Engineer: What surface of the target does the binder cover?

Analyst: The site is a patch of strands, flanked by helices and a loop, on a WYL domain-containing protein from Brevibacillus laterosporus. It mixes charged and hydrophobic side chains. All structures and binding outcomes here come from computation, not measurement.

Engineer: The target sequence is: MDWLINSEQNGKNLVPFVVELTRDGTRQAKSILDLVRVVEERCDGTGWIDTRIPRTEIPFYAELVWNLGMEAMAKEPQELISYVREKIKKMAEHYQ

The starting nanobody, numbered sequentially along its chain, is: QVQLVESGGGLVRTGGSLRLSCAASGSTSGINNMKWYRQAPGLQREWIATIYYSGRVSYASSVEGRFTGSRENEETVYLYLNNLEPEDTAVYYCEVKDVYEKVDYWGQGTQVTVSS

A model of the two together, with the target as the first chain:
């Protein structure tokens, strides 16, 4: 879509933030101040986030996703997913 | 420092159609998802649709199947109102959240009146 291409160029300091949530993840995310305004809920109680965030805030949102554990699955941005993967690796090494 | 202007409202007969527009101006670099609300006389403001920056649209159950949202670009969205009923009579508002300032902006609204 043409405006999505132009939007990336015009808003290069913003990145997509896309997360799938379980029922428990949706409930938990709604109790988190920085997520409650962007959480959407399905009829079955599962939820999602589909928004944009400043690139500089990626570590902050990555920690929010981390704290939701297995109740959240980040789909974008890749830099956030990499942050979570690195933390998993470090924790695994810690408990070897 | 974002201004939102809704337009396209008017008087239509039951079963009619309208296209509403919302245009953002000013400091629009933080514009993201844009939402439509409506408020009928004596009622609370009701969420109708969210038009995501990606172009995806999410609808309230009360309007799903009759209303269609679309996004022209970063600053402009539409709401197509089809099969209108008298119960759809309301002032329609758009709202946007600025992701840098974390501030919500609202337009002045556009009146939709559906006659029987």
């Amino acid at each position: 879509m043409d405006w999505l291409i132009n939007s990336e160029q015009n808003g290069k300091n913003l990145v997509p933030f896309v997360v799938e949530l379980t029922r428990d993840g949706t409930r938990q995310a709604k109790s988190i101040l920085d997520l409650v305004r962007v959480v959407e809920e399905r009829c079955d109680g599962t939820g999602w986030i589909d928004t944009r965030i400043p690139r500089t805030e990626i570590p902050f949102y990555a920690e929010l996703v981390w704290n939701l554990g297995m109740e959240a699955m980040a789909k974008e941005p890749q830099e956030l997913i990499s942050y979570v993967r690195e933390k998993i690796k470090k924790m695994a090494e810690h408990y070897q | 420092q974002v201004q939102l202007v809704e337009s396209g409202g008017g008087l239509v007969r039951t079963g009619g159609s309208l296209r509403l527009s919302c245009a953002a101006s000013g400091s629009t670099s933080g514009i993201n998802n844009m939402k439509w609300y409506r408020q009928a006389p004596g009622l609370q403001r009701e969420w109708i649709a969210t038009i995501y920056y990606s172009g995806r649209v999410s609808y309230a159950s009360s309007v799903e199947g009759r209303f269609t949202g679309s996004r022209e670009n970063e600053e402009t969205v539409y709401l197509y109102l089809n099969n209108l009923e008298p119960e759809d009579t309301a002032v329609y508002y758009c709202e946007v959240k600025d992701v840098y300032e974390k501030v919500d902006y609202w337009g002045q609204g556009t009146q939709v009146t559906v006659s029987s």

What happens on mutating binder aspartate 104 to glutamate, in CDR3?

Analyst: The starting design has no reliable pose, so Asp104 has no known partner. Predicted binding is improved, and this variant becomes the current lead. Glu104 makes no consistent contact with the target, so the contacts leave the gain unexplained.

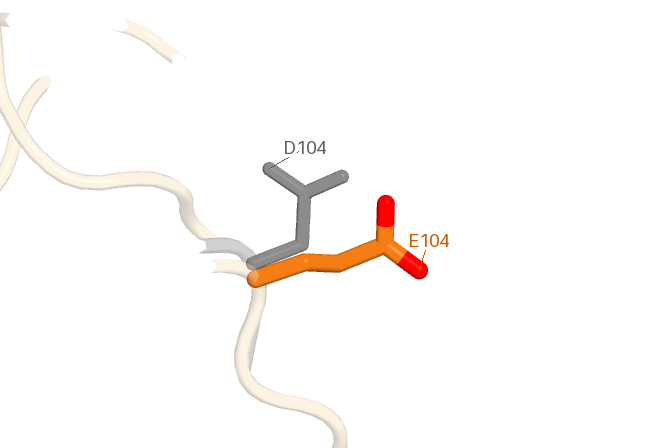
Aspartate 104 to glutamate, with no target residue near enough to draw; close-ups show old side chains in gray, new ones in orange and target residues in blue. Here and below, any dashes link polar atoms that lie close in one sampled model; the text counts only contacts that most of the models share.

Engineer: How about tyrosine 52 to arginine, in CDR2?

Analyst: Tyr52 rests against the target's Trp48 and Asp50. Predicted binding is sharply reduced, and the lead stays. The variant cannot be placed with confidence, which suggests that this lead relies on the ring's packing.

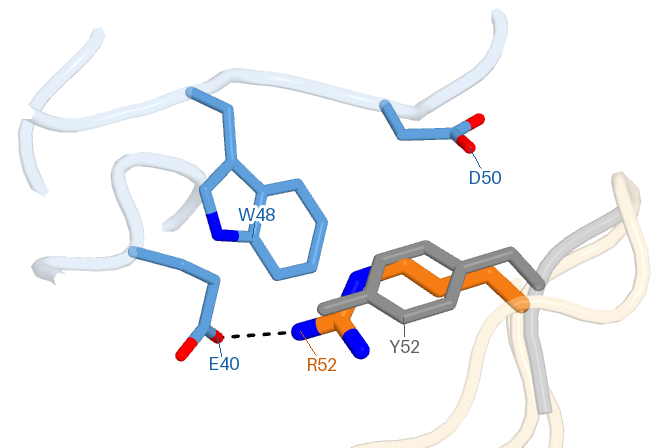
Tyrosine 52 to arginine, beside target Glu40, Trp48 and Asp50.

Engineer: And asparagine 32 to phenylalanine, in CDR1?

Analyst: Asn32 hydrogen-bonds to target Thr51 and the backbone of target Arg52. The mutation is predicted to diminish binding greatly, leaving no dependable pose. A phenyl ring is bulkier and cannot form those bonds, which probably accounts for the loss.

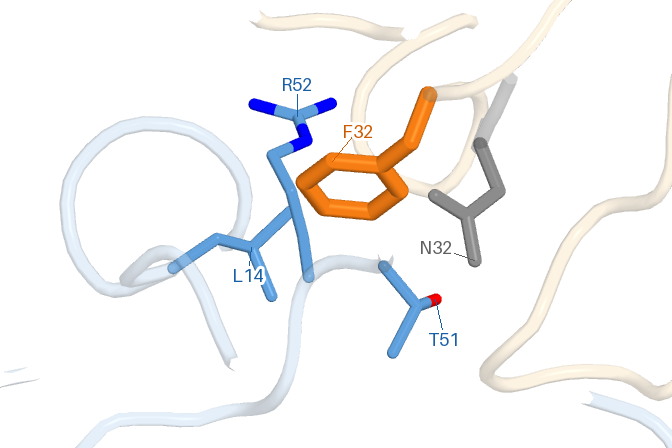
Asparagine 32 to phenylalanine, overlaid on the earlier pose near target Leu14, Thr51 and Arg52.

Engineer: What about serine 27 to arginine, tyrosine 53 to proline and tyrosine 100 to leucine together?

Analyst: Ser27 in CDR1 has no regular partner. Tyr53 in CDR2 lies against target Arg52 and hydrogen-bonds to it, while Tyr100 in CDR3 touches target Pro54 and hydrogen-bonds to Glu57. Predicted binding is much reduced, and the pose becomes uncertain. Proline may distort CDR2, but no single mutation can be blamed.

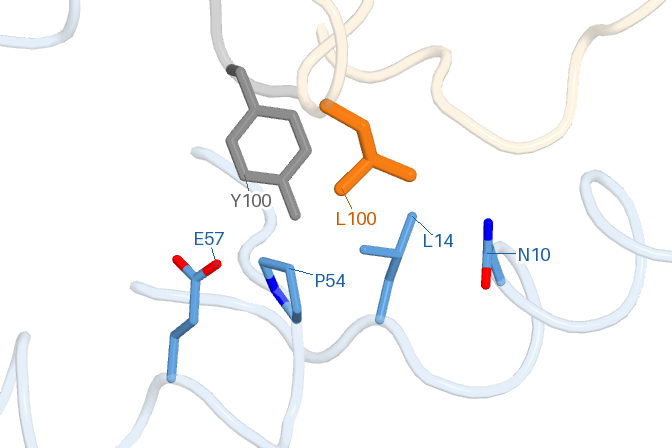
Tyrosine 100 to leucine, overlaid on the earlier pose near target Asn10, Leu14, Pro54 and Glu57.

Engineer: What does lysine 97 to tyrosine do, in CDR3?

Analyst: Lys97 makes no lasting target contact. Tyrosine is predicted to boost binding, and joins Glu104 in the current lead. Its ring packs against Arg37 and Val38 in the target's loop, plausibly a better match than a positive lysine near an arginine.

The pose also shifts. Binder Lys35 gains a salt bridge to target Glu40, and binder Asn32 now packs against target Thr51 and Arg52 but loses its bond to that arginine's backbone. Binder Ser54 and Arg56 let go of target Asp50 and Glu20, respectively. The gain may reflect this whole rearrangement.

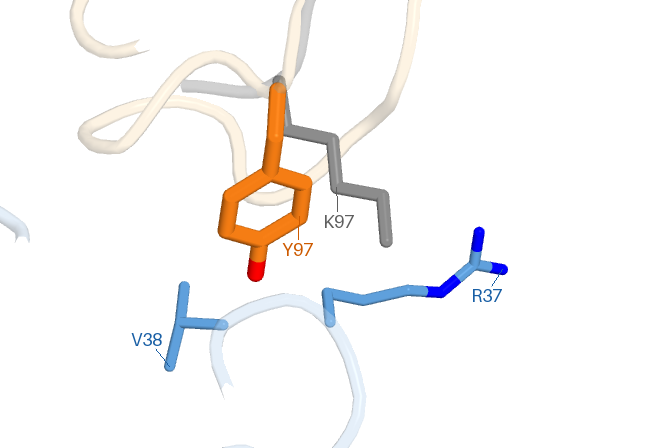
Lysine 97 to tyrosine, with the old binder overlaid on the new pose, beside target Arg37 and Val38.

Engineer: And tyrosine 100 to leucine on its own?

Analyst: Tyr100 now sits against target Leu14 and Pro54. Predicted binding is improved, so Leu100 is carried forward. It keeps only the Leu14 contact. Two leucines make a natural hydrophobic pair, though the contacts alone don't explain the gain.

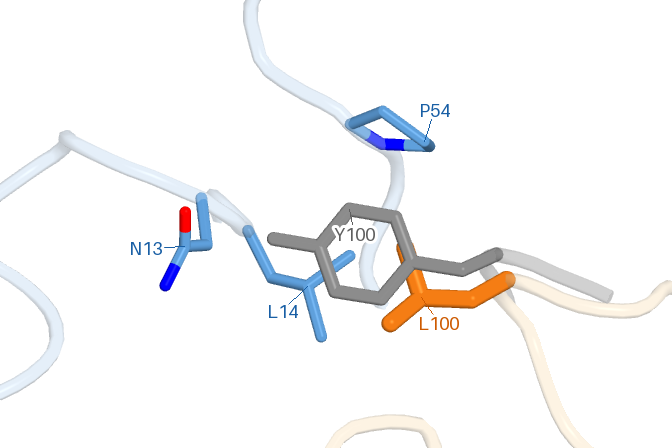
Tyrosine 100 to leucine, near target Asn13, Leu14 and Pro54.

Engineer: Next door, what about valine 99 to alanine?

Analyst: Val99 touches target Leu14 and Arg52. With alanine, predicted binding is reduced, so valine stays. Ala99 reaches only Leu14. Binder Asn32 trades its hydrogen bond with target Arg52 for one to that residue's backbone, and binder Tyr97 loses target Val38. Valine's extra bulk seems to help seat the surrounding residues.

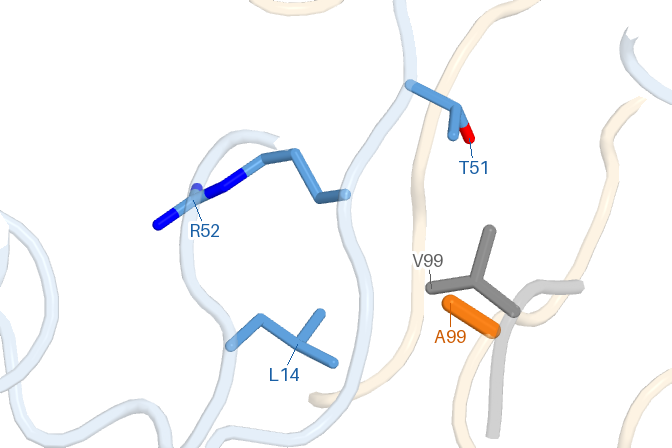
Valine 99 to alanine, near target Leu14, Thr51 and Arg52.

Engineer: How does tyrosine 52 to arginine fare in this lead?

Analyst: Binder Tyr52 packs against target Trp48 and Asp50, and hydrogen-bonds to Trp48. This time predicted binding is essentially unchanged, and tyrosine is retained. The arginine keeps the packing and forms a salt bridge to Asp50, but binder Arg56 loses its own bridge there, so the effects may cancel. A mutation's cost evidently depends on the design around it.

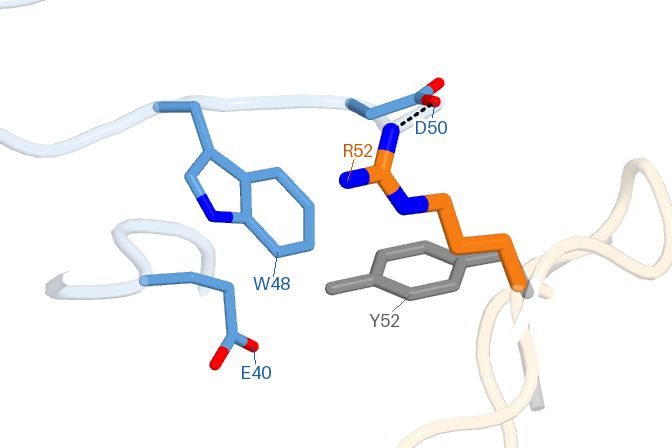
Tyrosine 52 to arginine, with target Glu40, Trp48 and Asp50.

Engineer: What about tyrosine 97 to tryptophan?

Analyst: Tyr97 covers target Arg37 and Val38. The swap leaves predicted binding about the same, and the lead stands. Trp97 contacts only Arg37, suggesting that either aromatic ring can serve against that arginine.

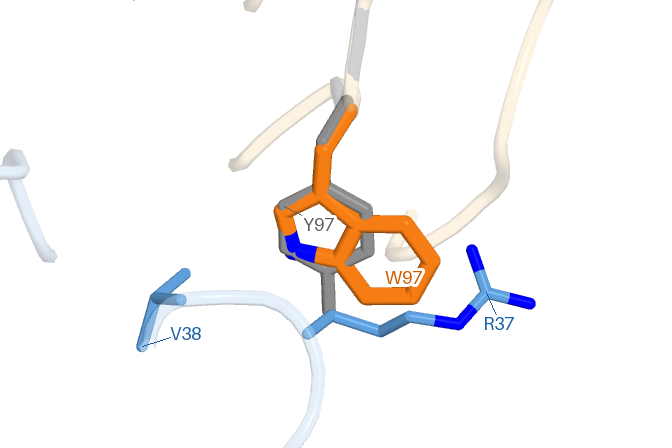
Tyrosine 97 to tryptophan, with the old binder overlaid on the new pose, beside target Arg37 and Val38.

Engineer: And tyrosine 97 to proline?

Analyst: The same packing against Arg37 and Val38 is at stake. Predicted binding is heavily reduced, and no convincing pose remains. Proline removes the aromatic surface and constrains the backbone, and either could unsettle CDR3.

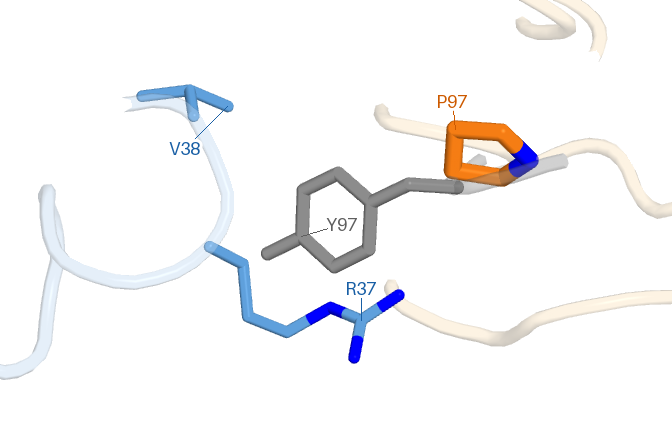
Tyrosine 97 to proline, beside target Arg37 and Val38.

Engineer: What comes of glutamate 104 to tyrosine?

Analyst: In the current lead, Glu104 lies against target Arg37 and forms a salt bridge with it. Tyrosine is predicted to diminish binding and is dropped. It still packs there, and both it and binder Lys102's backbone gain hydrogen bonds to Arg37. These apparently fail to replace the charge pairing.

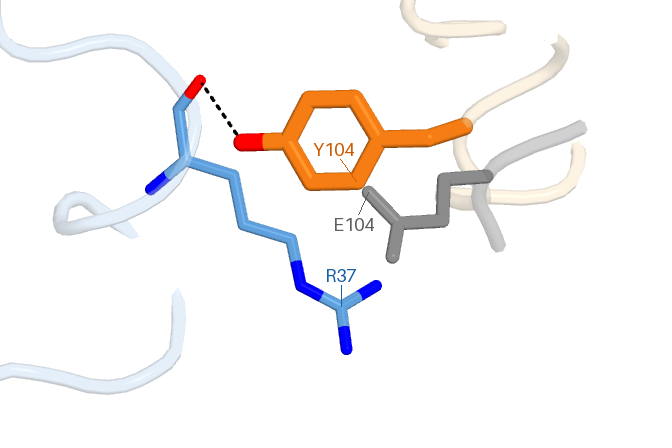
Glutamate 104 to tyrosine, beside target Arg37.

Engineer: Suppose we combine asparagine 32 to glutamate, serine 54 to phenylalanine and arginine 56 to isoleucine?

Analyst: Asn32 hydrogen-bonds to target Thr51 and Arg52, also packing against the latter. In CDR2, Ser54 grazes target Leu4, and Arg56 forms a salt bridge with target Asp50. The combination is predicted to diminish binding severely, and its placement is unreliable. Disrupting those polar links is a plausible cause, but the mutations' effects cannot be separated.

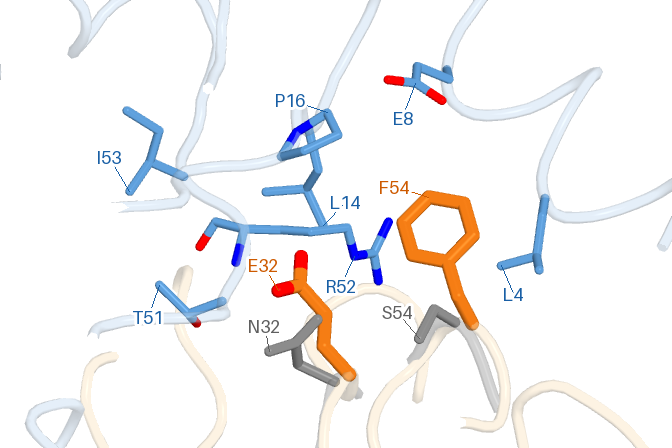
Asparagine 32 to glutamate and serine 54 to phenylalanine, overlaid on the earlier pose near target residues including Leu4, Leu14, Thr51 and Arg52.

Engineer: How about valine 99 to phenylalanine?

Analyst: Val99 is nestled against target Leu14 and Arg52. Predicted binding is greatly reduced, with no trustworthy pose. Taken with the alanine variant, this suggests a snug space that alanine underfills and phenylalanine crowds.

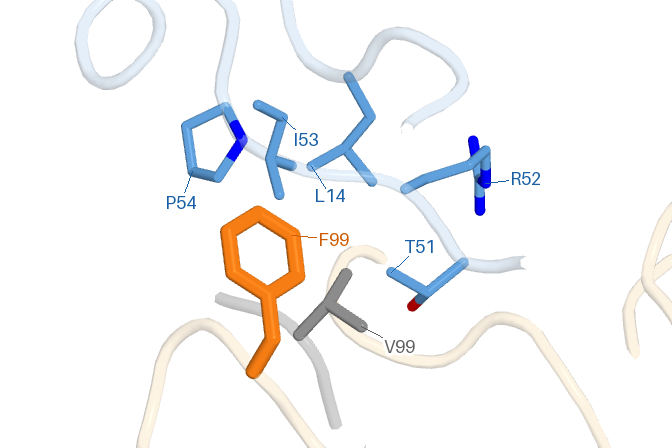
Valine 99 to phenylalanine, overlaid on the earlier pose near target residues including Leu14, Arg52 and Pro54.

Engineer: And lysine 102 to tryptophan, in CDR3?

Analyst: Lys102 forms a salt bridge with Glu57 on a target helix. The variant shows a large drop in predicted binding and has no settled pose. A bulky, neutral ring is probably a poor substitute for a flexible positive side chain facing that acid.

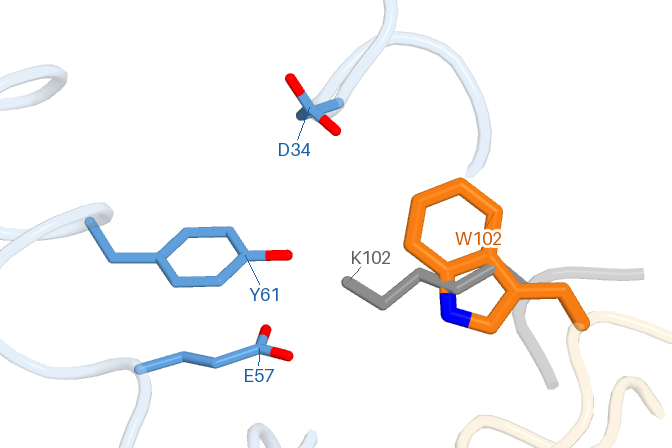
Lysine 102 to tryptophan, near target Asp34, Glu57 and Tyr61.

Engineer: What about isoleucine 31 to valine, serine 54 to histidine and glutamate 104 back to aspartate?

Analyst: Ile31 in CDR1 hydrogen-bonds through its backbone to target Arg52. Ser54 only brushes target Leu4, and Glu104 packs and pairs with target Arg37. Together they are predicted to boost binding, and all three enter the current lead. Val31 keeps the backbone bond, and Asp104 keeps the salt bridge without the packing. His54 packs against target Asp50 and hydrogen-bonds to it. That new contact may explain the gain, but no variant isolates it.

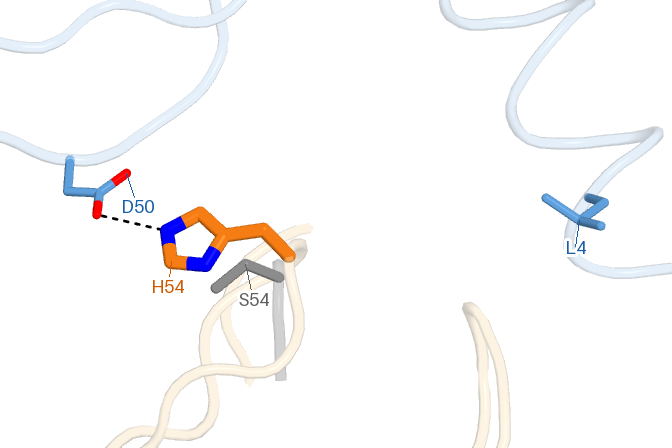
Serine 54 to histidine, near target Leu4 and Asp50.

Engineer: And valine 31 to glutamate, tyrosine 52 to methionine and tyrosine 97 to lysine?

Analyst: Val31 has its backbone bond to target Arg52. Tyr52 hydrogen-bonds to target Trp48 and touches Asp50, while Tyr97 lies against target Arg37 and Val38. Predicted binding is far lower, and the pose is lost. Restoring Lys97 undoes an earlier gain, though the other mutations may contribute too.

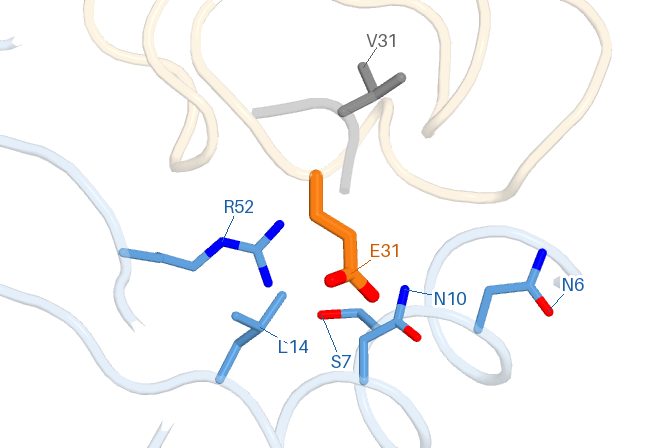
Valine 31 to glutamate, overlaid on the earlier pose near target residues including Asn10, Leu14 and Arg52.

Engineer: Which design is best overall?

Analyst: It is the lead carrying Val31, His54, Tyr97 and Leu100, with the original Asp104 restored. Its predicted binding is greatly improved over the start, and the modelled interface is moderately confident.

Its sequence is: QVQLVESGGGLVRTGGSLRLSCAASGSTSGVNNMKWYRQAPGLQREWIATIYYHGRVSYASSVEGRFTGSRENEETVYLYLNNLEPEDTAVYYCEVYDVLEKVDYWGQGTQVTVSS

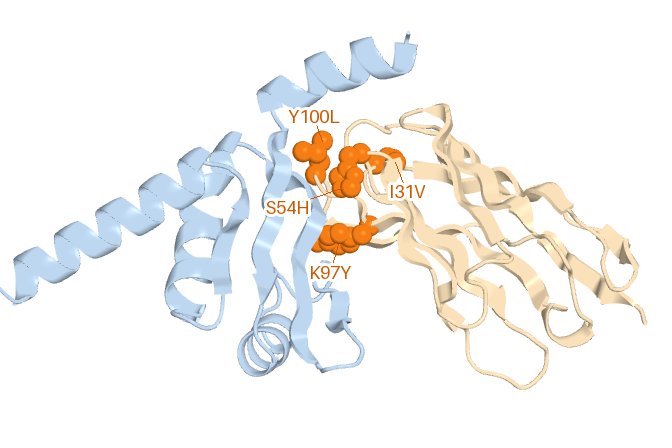
The final complex, with the target pale blue, the binder pale orange and side chains that differ from the start as orange spheres.

Engineer: So what does this target want from a binder?

Analyst: At target Arg37, the predictions favor an aromatic residue at binder position 97 and an acid at 104, with binder Glu95 adding another salt bridge. Against target Leu14, they favor aliphatic side chains, Val99 and Leu100. Binder Lys102 and Lys35 supply positive partners for target Glu57 and Glu40.

Along the target strand from Trp48 to Arg52, they favor a compact hydrogen-bonding Asn32, supported by binder Asn33, Tyr53 and the backbone of Val31. Binder Tyr52, His54 and Arg56 gather around target Asp50, and framework Asn73 and Glu74 touch target Trp3.

The predictions argue against proline at binder position 97, phenylalanine at 32, shrinking or enlarging Val99, and trading the charges at 102 and 104 for aromatic rings.